The target is a bacterial phosphomevalonate dehydratase small subunit-like domain-containing protein.

Target sequence: MNKIIIKGRPTMGGIAEGAAMVCPDSISGNSGGLGDLNGVVAERGNAAKGQSIKDKILVLPCSKGSTGFSAHCKSAQLMGMGPKGWILTKIDSRLGVAVASLNIPAVSDFEEVDPVEIIKDGDWVKVNGNTGIIEITRK

Starting minibinder: SLSEEEKQRILNEEFARVIRLYKEDPDPDQEEVDDFIDLMEKAVKKFPDDKTMKELLEEAKKLQ

Computed backbone of the complex, before any changes:
């Protein structure tokens, strides 16, 4: 089993682990957003359409600028369909609102590597939001 | 775990915050507003006895 270690900025405290959901085109609250409170990507034209965020470690490059993004994420979380943690190449204002609202572990603003390019969809990932350490386990 | 009433209260706080953000935007993207209202309509259908949520939905519709 190979472990890959990367480090970013501690953004929201706590430790979470789960399967990575890597979205190179990000996700948004636009064009269908996250569906009917169920955390399933409904955004038209998104390669992740049809995938559930439930219990995933979301790996995103940045937001798509949607003001309503946090409401989509929080709705899913309250229905038990929310993610476990965030790995964000760059945190912007829309992602910041969602991170604060969901209050789950987050690491962001990676300077040396792009987590969207390093992490493969389905990798097992441990996010330490207290230290900024990401442990990636690949078979 | 949160009671259904606590979930509804927290969700209403989130909706109210997003409505305020849209009100502060002098030129909001109308497709975004429509998607947010669609989300709220689904939430009202799930919690049909939540009068606060219905009032918030009516406020959100004024953004359209």
């Amino acid at each position: 089993m190979n472990k890959i270690i990367i480090k970013g900025r501690p953004t929201m405290g706590g430790i979470a682990e789960g399967a990575a959901m890597v979205c190179p085109d990000s996700i948004s609250g636009n064009s269908g957003g996250l569906g009917d409170l169920n955390g399933v990507v409904a955004e038209r034209g998104n390669a992740a359409k049809g995938q559930s965020i439930k219990d995933k470690i979301l790996v995103l490059p940045c937001s798509k600028g949607s003001t309503g993004f946090s409401a989509h994420c929080k709705s899913a979380q309250l229905m038990g369909m929310g993610p476990k943690g965030w790995i964000l190449t760059k945190i912007d204002s829309r992602l910041g609102v969602a991170v604060a609202s969901l209050n789950i572990p987050a690491v962001s603003d990676f300077e040396e590597v792009d987590p969207v390019e390093i992490i493969k969809d389905g990798d097992w990932v441990k996010v330490n939001g207290n230290t900024g350490i990401i442990e990636i386990t690949r078979k | 775990s949160l009671s259904e009433e606590e979930k509804q209260r927290i969700l209403n706080e989130e909706f109210a915050r997003v409505i305020r953000l849209y009100k502060e935007d002098p030129d909001p993207d109308q497709e975004e507003v429509d998607d947010f209202i669609d989300l709220m309509e689904k939430a009202v259908k799930k919690f049909p006895d939540d009068k606060t949520m219905k009032e918030l939905l009516e406020e959100a519709k004024k953004l359209q």

All structures and mutation effects described here were computed, not measured by experiment.

## Mutant 1: Lys42→Ser

Predicted binding of Lys42→Ser was on par with the starting design, our first reference. Lys42, in the binder's second helix, had formed a salt bridge with target Asp36, whereas serine rested against neighboring Leu37. The bridge appeared dispensable, but the reference stayed unchanged.

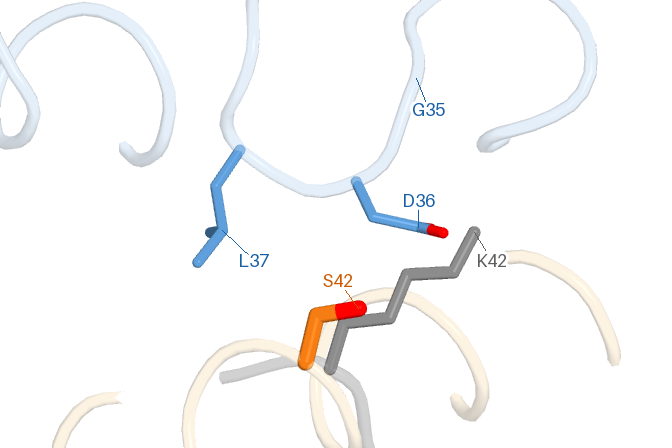
Lys42→Ser near target Asp36 and Leu37, with the old side chain gray, the new one orange and target residues blue. The close-ups each come from a single predicted structure, whose polar contacts are dashed; some don't hold up in repeat predictions, and the text doesn't count them.

## Mutant 2: Leu21→Glu

With Leu21→Glu, the binder's predicted hold tightened. Glutamate kept this first-helix position's contact with target Thr67 and added a salt bridge to target Arg94. That charge pairing probably outweighed the hydrogen bonds that binder Glu14 and Tyr22 lost to the target backbone. This mutant became the reference.

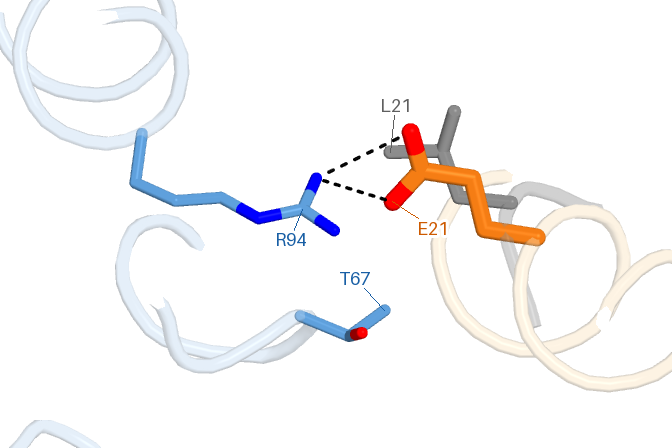
Leu21→Glu with target Thr67 and Arg94.

## Mutant 3: Glu32→Asp

In the Glu32→Asp mutant, modelled binding was about as strong as in the reference. The shorter acid, in the second helix, kept a hydrogen bond to the target's Thr67 backbone and added one to Ser66. Meanwhile, binder Glu31 lost its salt bridge with target Arg44, perhaps cancelling the gain. The mutation was not kept.

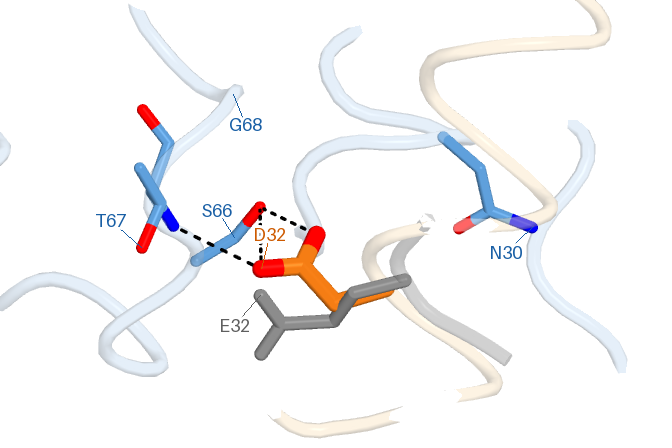
Glu32→Asp with target Asn30, Ser66 and Thr67.

## Mutant 4: Glu21→Leu + Asp35→Glu

Glu21→Leu + Asp35→Glu was a probable impairment, and a large one. Restoring leucine removed the bridge to target Arg94, while the longer acid at binder position 35 shifted its backbone hydrogen bond from target Ser31 to Gly32. The lost bridge likely mattered, though either mutation could have contributed.

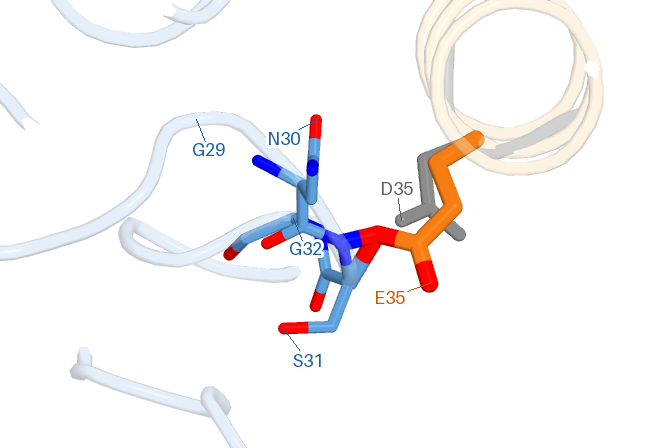
Asp35→Glu beside target Asn30, Ser31 and Gly32.

## Mutant 5: Asp49→Asn

Asp49→Asn seemed inconsequential for predicted binding and was set aside. Neither side chain made steady contact with the target from this binder loop, so removing the charge probably had little to affect.

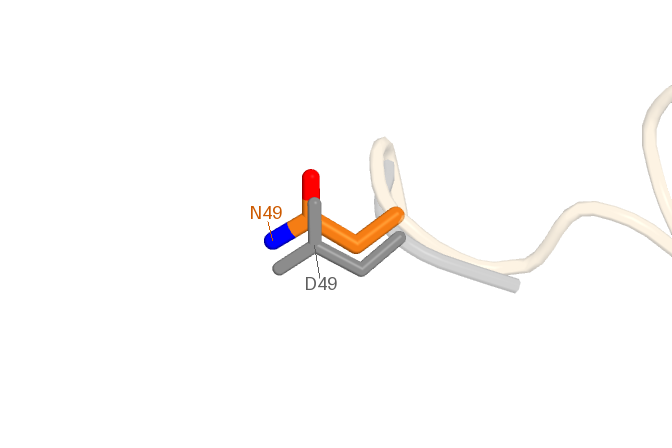
Asp49→Asn, with no target residue close enough to show.

## Mutant 6: Lys7→Glu

After Lys7→Glu, the modelled interface was plausibly as stable as before. Lysine, early in the first helix, had only grazed target Leu78 and Met79. Glutamate leaned on Leu78 and formed a salt bridge with target Lys74, but binder Glu14 lost contact with that lysine and its hydrogen bond to target Ser101. The two acids may have competed, and the reference stood.

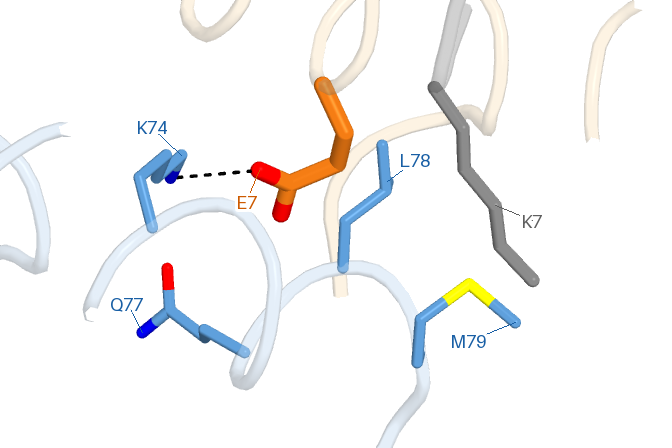
Lys7→Glu near target Lys74, Leu78 and Met79.

## Mutant 7: Val18→Asn

Predicted binding of Val18→Asn was weaker than that of the reference. Valine, in the first helix, had sat against target Gly68, while asparagine only brushed the surrounding stretch. Glycine leaves room for a close nonpolar fit, and a polar amide there probably gave up water without finding a partner.

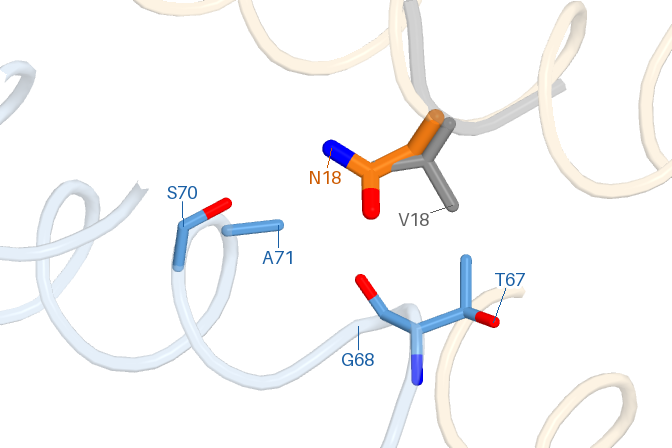
Val18→Asn facing target Thr67, Gly68, Ser70 and Ala71.

## Mutant 8: Glu31→Asp + Phe36→Tyr

With Glu31→Asp + Phe36→Tyr, the predicted hold loosened sharply. Both mutations lay in the second helix. The shorter acid lost the bridge to target Arg44, and tyrosine pressed against target Ala71, which phenylalanine had only skimmed. Mutant 3 had lost the same bridge harmlessly, so the added hydroxyl was a suspect, though it was not tested alone.

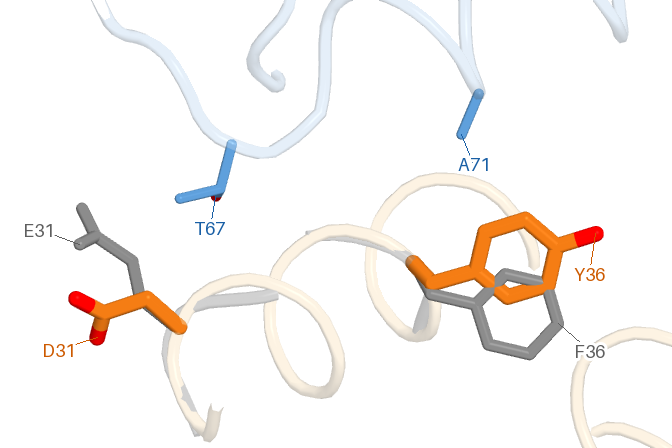
Glu31→Asp + Phe36→Tyr near target Thr67 and Ala71, with the old binder laid onto the new pose.

## Mutant 9: Leu39→Arg

In the Leu39→Arg mutant, computed binding was far weaker. Leucine, in the second helix, had nestled against target Asp36, Ala71 and His72. Arginine left Ala71, formed a salt bridge with Asp36, and hydrogen-bonded to His72 and the backbones of Gly32 and Gly35. These bonds looked attractive, but may not have repaid the cost of confining a long, charged side chain where a compact nonpolar one had fitted.

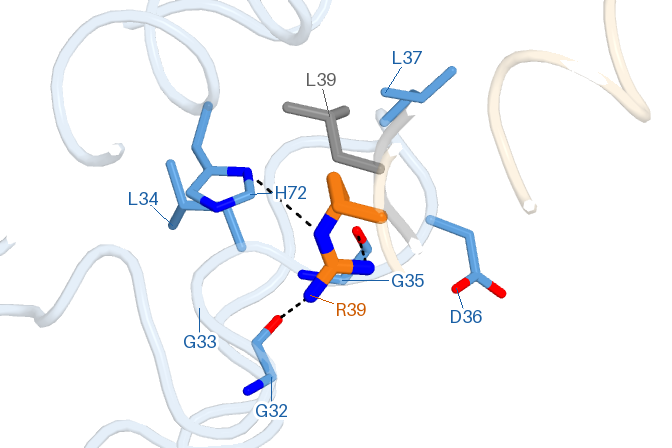
Leu39→Arg among target Gly32, Gly35, Asp36 and His72.

## Mutant 10: Glu58→Ala

Glu58→Ala was a probable wash in the predictions and was not kept. This position in the binder's third helix had no lasting contact with the target before or after.

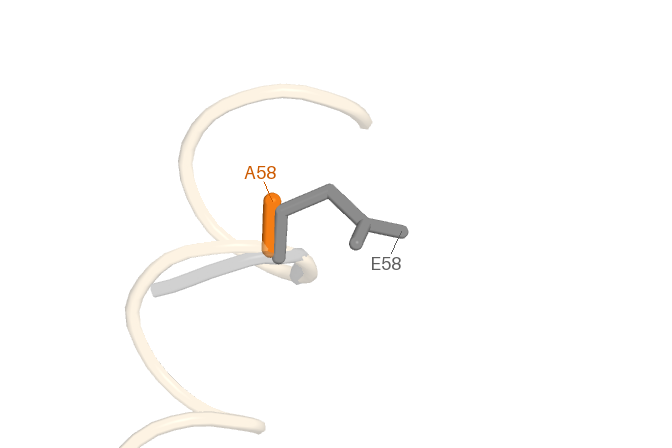
Glu58→Ala, with no target residue within drawing distance.

## Mutant 11: Leu2→Val + Phe36→Arg

Leu2→Val + Phe36→Arg seemed highly unfavorable to predicted binding. Leu2, near the binder's N terminus, had lightly touched target Leu78, and Phe36 had lain near target Ala71 and His72. The mutant could not be placed reliably on the target, so its contacts offered no explanation. A charge replacing the aromatic ring was one possible cause.

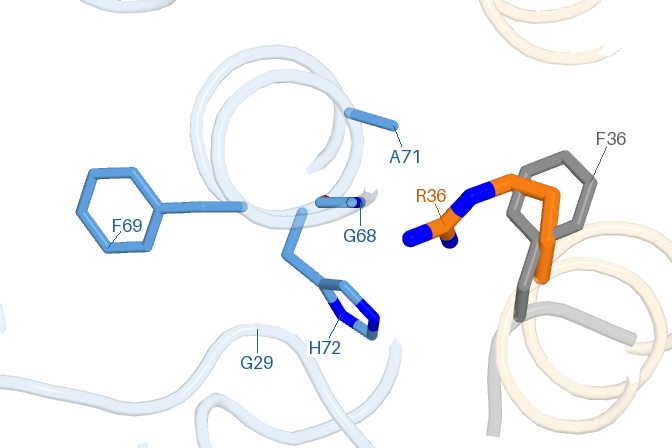
Phe36→Arg in an uncertain pose near target Gly68, Ala71 and His72.

## Mutant 12: Glu14→Asp + Glu21→Gln

After Glu14→Asp + Glu21→Gln, the modelled interface was plausibly much less stable. Binder Glu14 had hydrogen-bonded to target Ser70 and Ser101 while lying against Ala71 and Lys74. Aspartate, apparently too short, kept only a faint contact with Lys74. Neutral Gln21 still touched target Thr67 but lost the Arg94 bridge. Either loss in the first helix could have been costly.

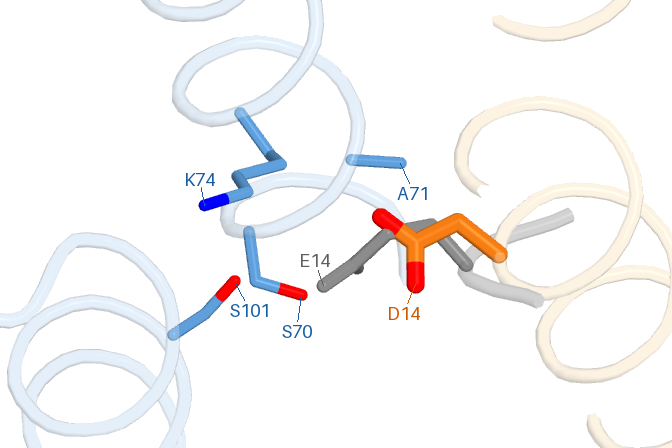
Glu14→Asp with target Ser70, Ala71, Lys74 and Ser101.

## Mutant 13: Ala43→Phe

Predicted binding of Ala43→Phe was stronger than that of the reference. Alanine, in the second helix, had scarcely reached target Leu37. Phenylalanine spanned target Leu37, Ser75 and Met79, although binder Phe47 lost its own contact with Met79. The ring probably filled a largely hydrophobic space that alanine had left open. This became the new reference, carrying Glu21 and Phe43.

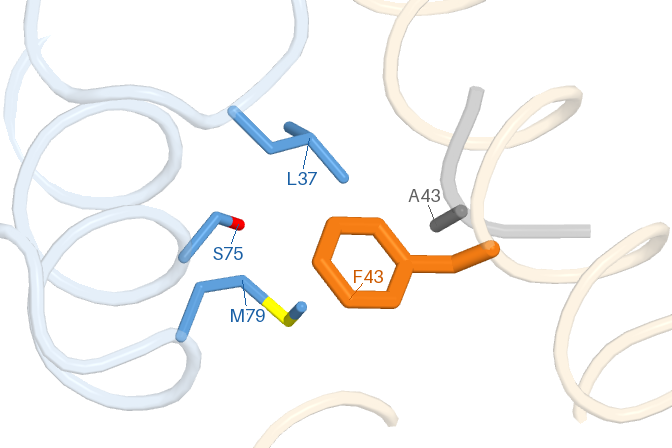
Ala43→Phe with target Leu37, Ser75 and Met79.

## Mutant 14: Tyr22→Asn + Leu39→Tyr

With Tyr22→Asn + Leu39→Tyr, the predicted hold loosened. Asn22, in the first helix, replaced the ring's contact with target Thr67 with a hydrogen bond. Tyr39 traded target Ala71 for Leu37, and binder Phe43 lost touch with target Ser75 and Met79. The bulkier residue at 39 may have crowded Phe43, but the two mutations' effects could not be separated.

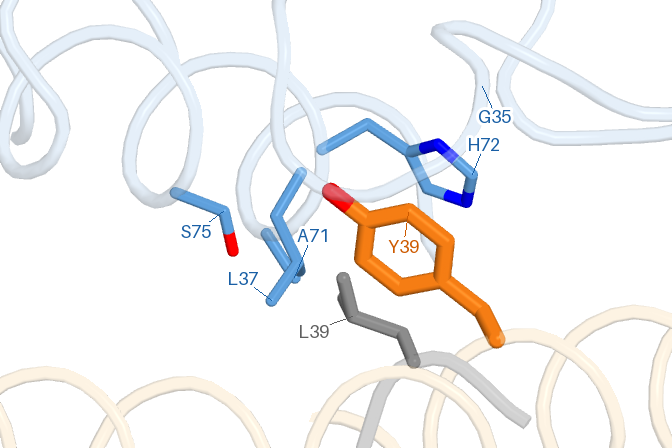
Leu39→Tyr near target Leu37, Ala71, His72 and Ser75.

## Mutant 15: Glu32→Asp + Asp35→Ser

In the Glu32→Asp + Asp35→Ser mutant, modelled binding was stronger. Asp32 kept a hydrogen bond to target Ser66 and gained one to the Thr67 backbone. Ser35 made less contact than aspartate but retained the bond to the target's Ser31 backbone, and binder Tyr22 regained its bond to the target's Gly68 backbone.

Shorter side chains may have let the second helix settle against these target loops. Asp32 alone had made little difference in an earlier reference, and Ser35 was never tested alone, so the credit went to the pair. Both were carried into the new reference.

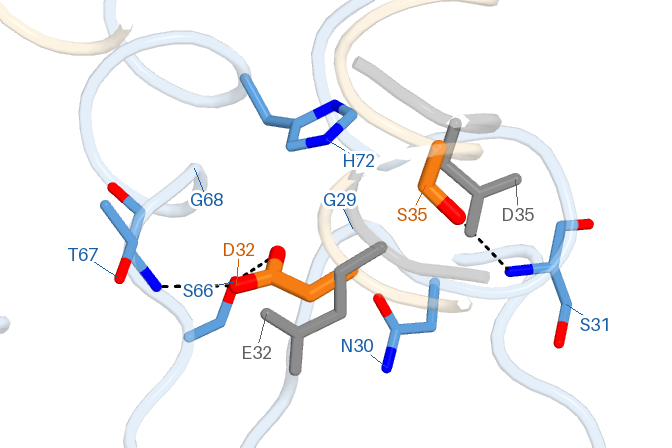
Glu32→Asp + Asp35→Ser with target Asn30, Ser31, Ser66 and Thr67.

## Mutant 16: Tyr22→Leu + Lys45→Glu

Tyr22→Leu + Lys45→Glu was a probable impairment. Leucine still met target Thr67 but had no hydroxyl to offer the Gly68 backbone, and binder Glu14 lost hydrogen bonds to target Ser70 and Ala71. Position 45, in the second helix, had no steady target contact in either form. That made the tyrosine the likelier loss, though a charge effect remained possible.

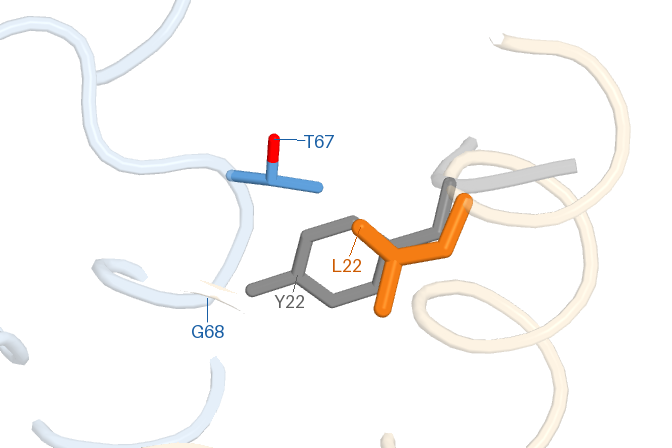
Tyr22→Leu beside target Thr67 and Gly68.

## Mutant 17: Ile19→Leu

Ile19→Leu seemed to make little difference to predicted binding and was not adopted. It exchanged similar nonpolar side chains at a first-helix position that did not steadily engage the target.

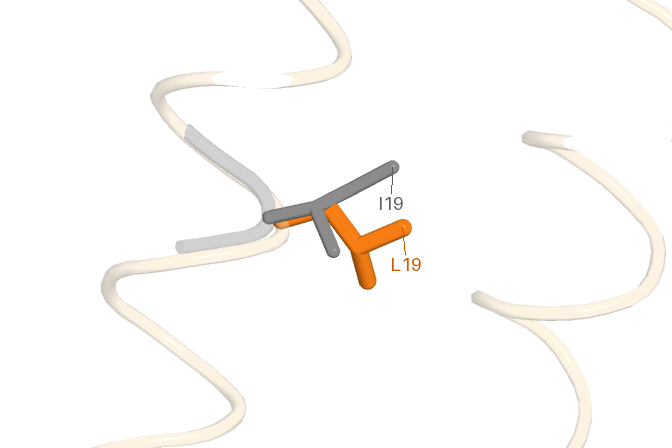
Ile19→Leu, with no target residue near enough to appear.

## Mutant 18: Glu31→Gln + Phe36→Leu

After Glu31→Gln + Phe36→Leu, the modelled interface was plausibly as stable as before. Contacts from binder position 31 to target Asn30, and from 36 to target Ala71, both faded, while binder Val18, Glu21 and Asp32 gained contacts around target Thr67 and Gly68. Neither the charge nor the ring appeared essential, and the reference stayed unchanged.

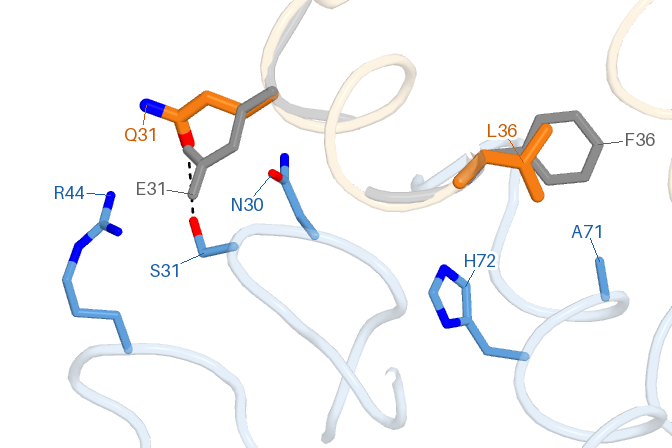
Glu31→Gln + Phe36→Leu near target Asn30, Ser31, Ala71 and His72.

## The overall best design

Mutant 15 was the best design, combining Leu21→Glu, Glu32→Asp, Asp35→Ser and Ala43→Phe. It was predicted to bind far better than the starting design, with a confidently modelled interface.

Final sequence: SLSEEEKQRILNEEFARVIREYKEDPDPDQEDVDSFIDLMEKFVKKFPDDKTMKELLEEAKKLQ

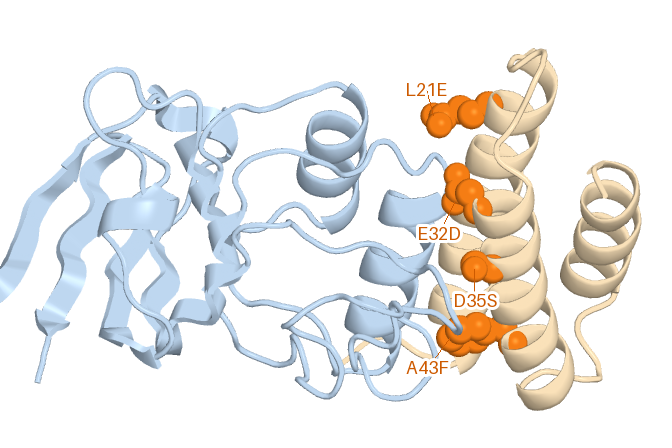
The final complex, with the target pale blue, the binder pale orange and the mutated side chains as orange spheres.

## What this target wants from a binder

On the binder's first helix, the predictions favored glutamate at 21 to pair with target Arg94 and a small nonpolar residue at 18 beside target Thr67 and Gly68. Evidence from paired mutations also supported keeping Glu14, which reached target Ser70 and Ser101, and Tyr22, which offered both a ring and a hydroxyl. Binder Ile10 and Leu11 covered target Leu78 in the final model, but were never varied.

On the second helix, the predictions favored leucine at 39 against target Ala71 and His72, and a large hydrophobic ring at 43 across target Leu37, Ser75 and Met79. The short polar pair Asp32 and Ser35 suited the target loops around Ser66 and Ser31.

The predictions argued against asparagine at binder position 18 and arginine at 39. More tentatively, they disfavored tyrosine at 39 and polar or charged groups at 36, where nonpolar leucine was tolerated. Changes away from the interface did little on their own, and a new salt bridge was no guarantee: it came with a predicted gain at 21, where the existing Thr67 contact survived, but not at 7 or 39, where other contacts gave way.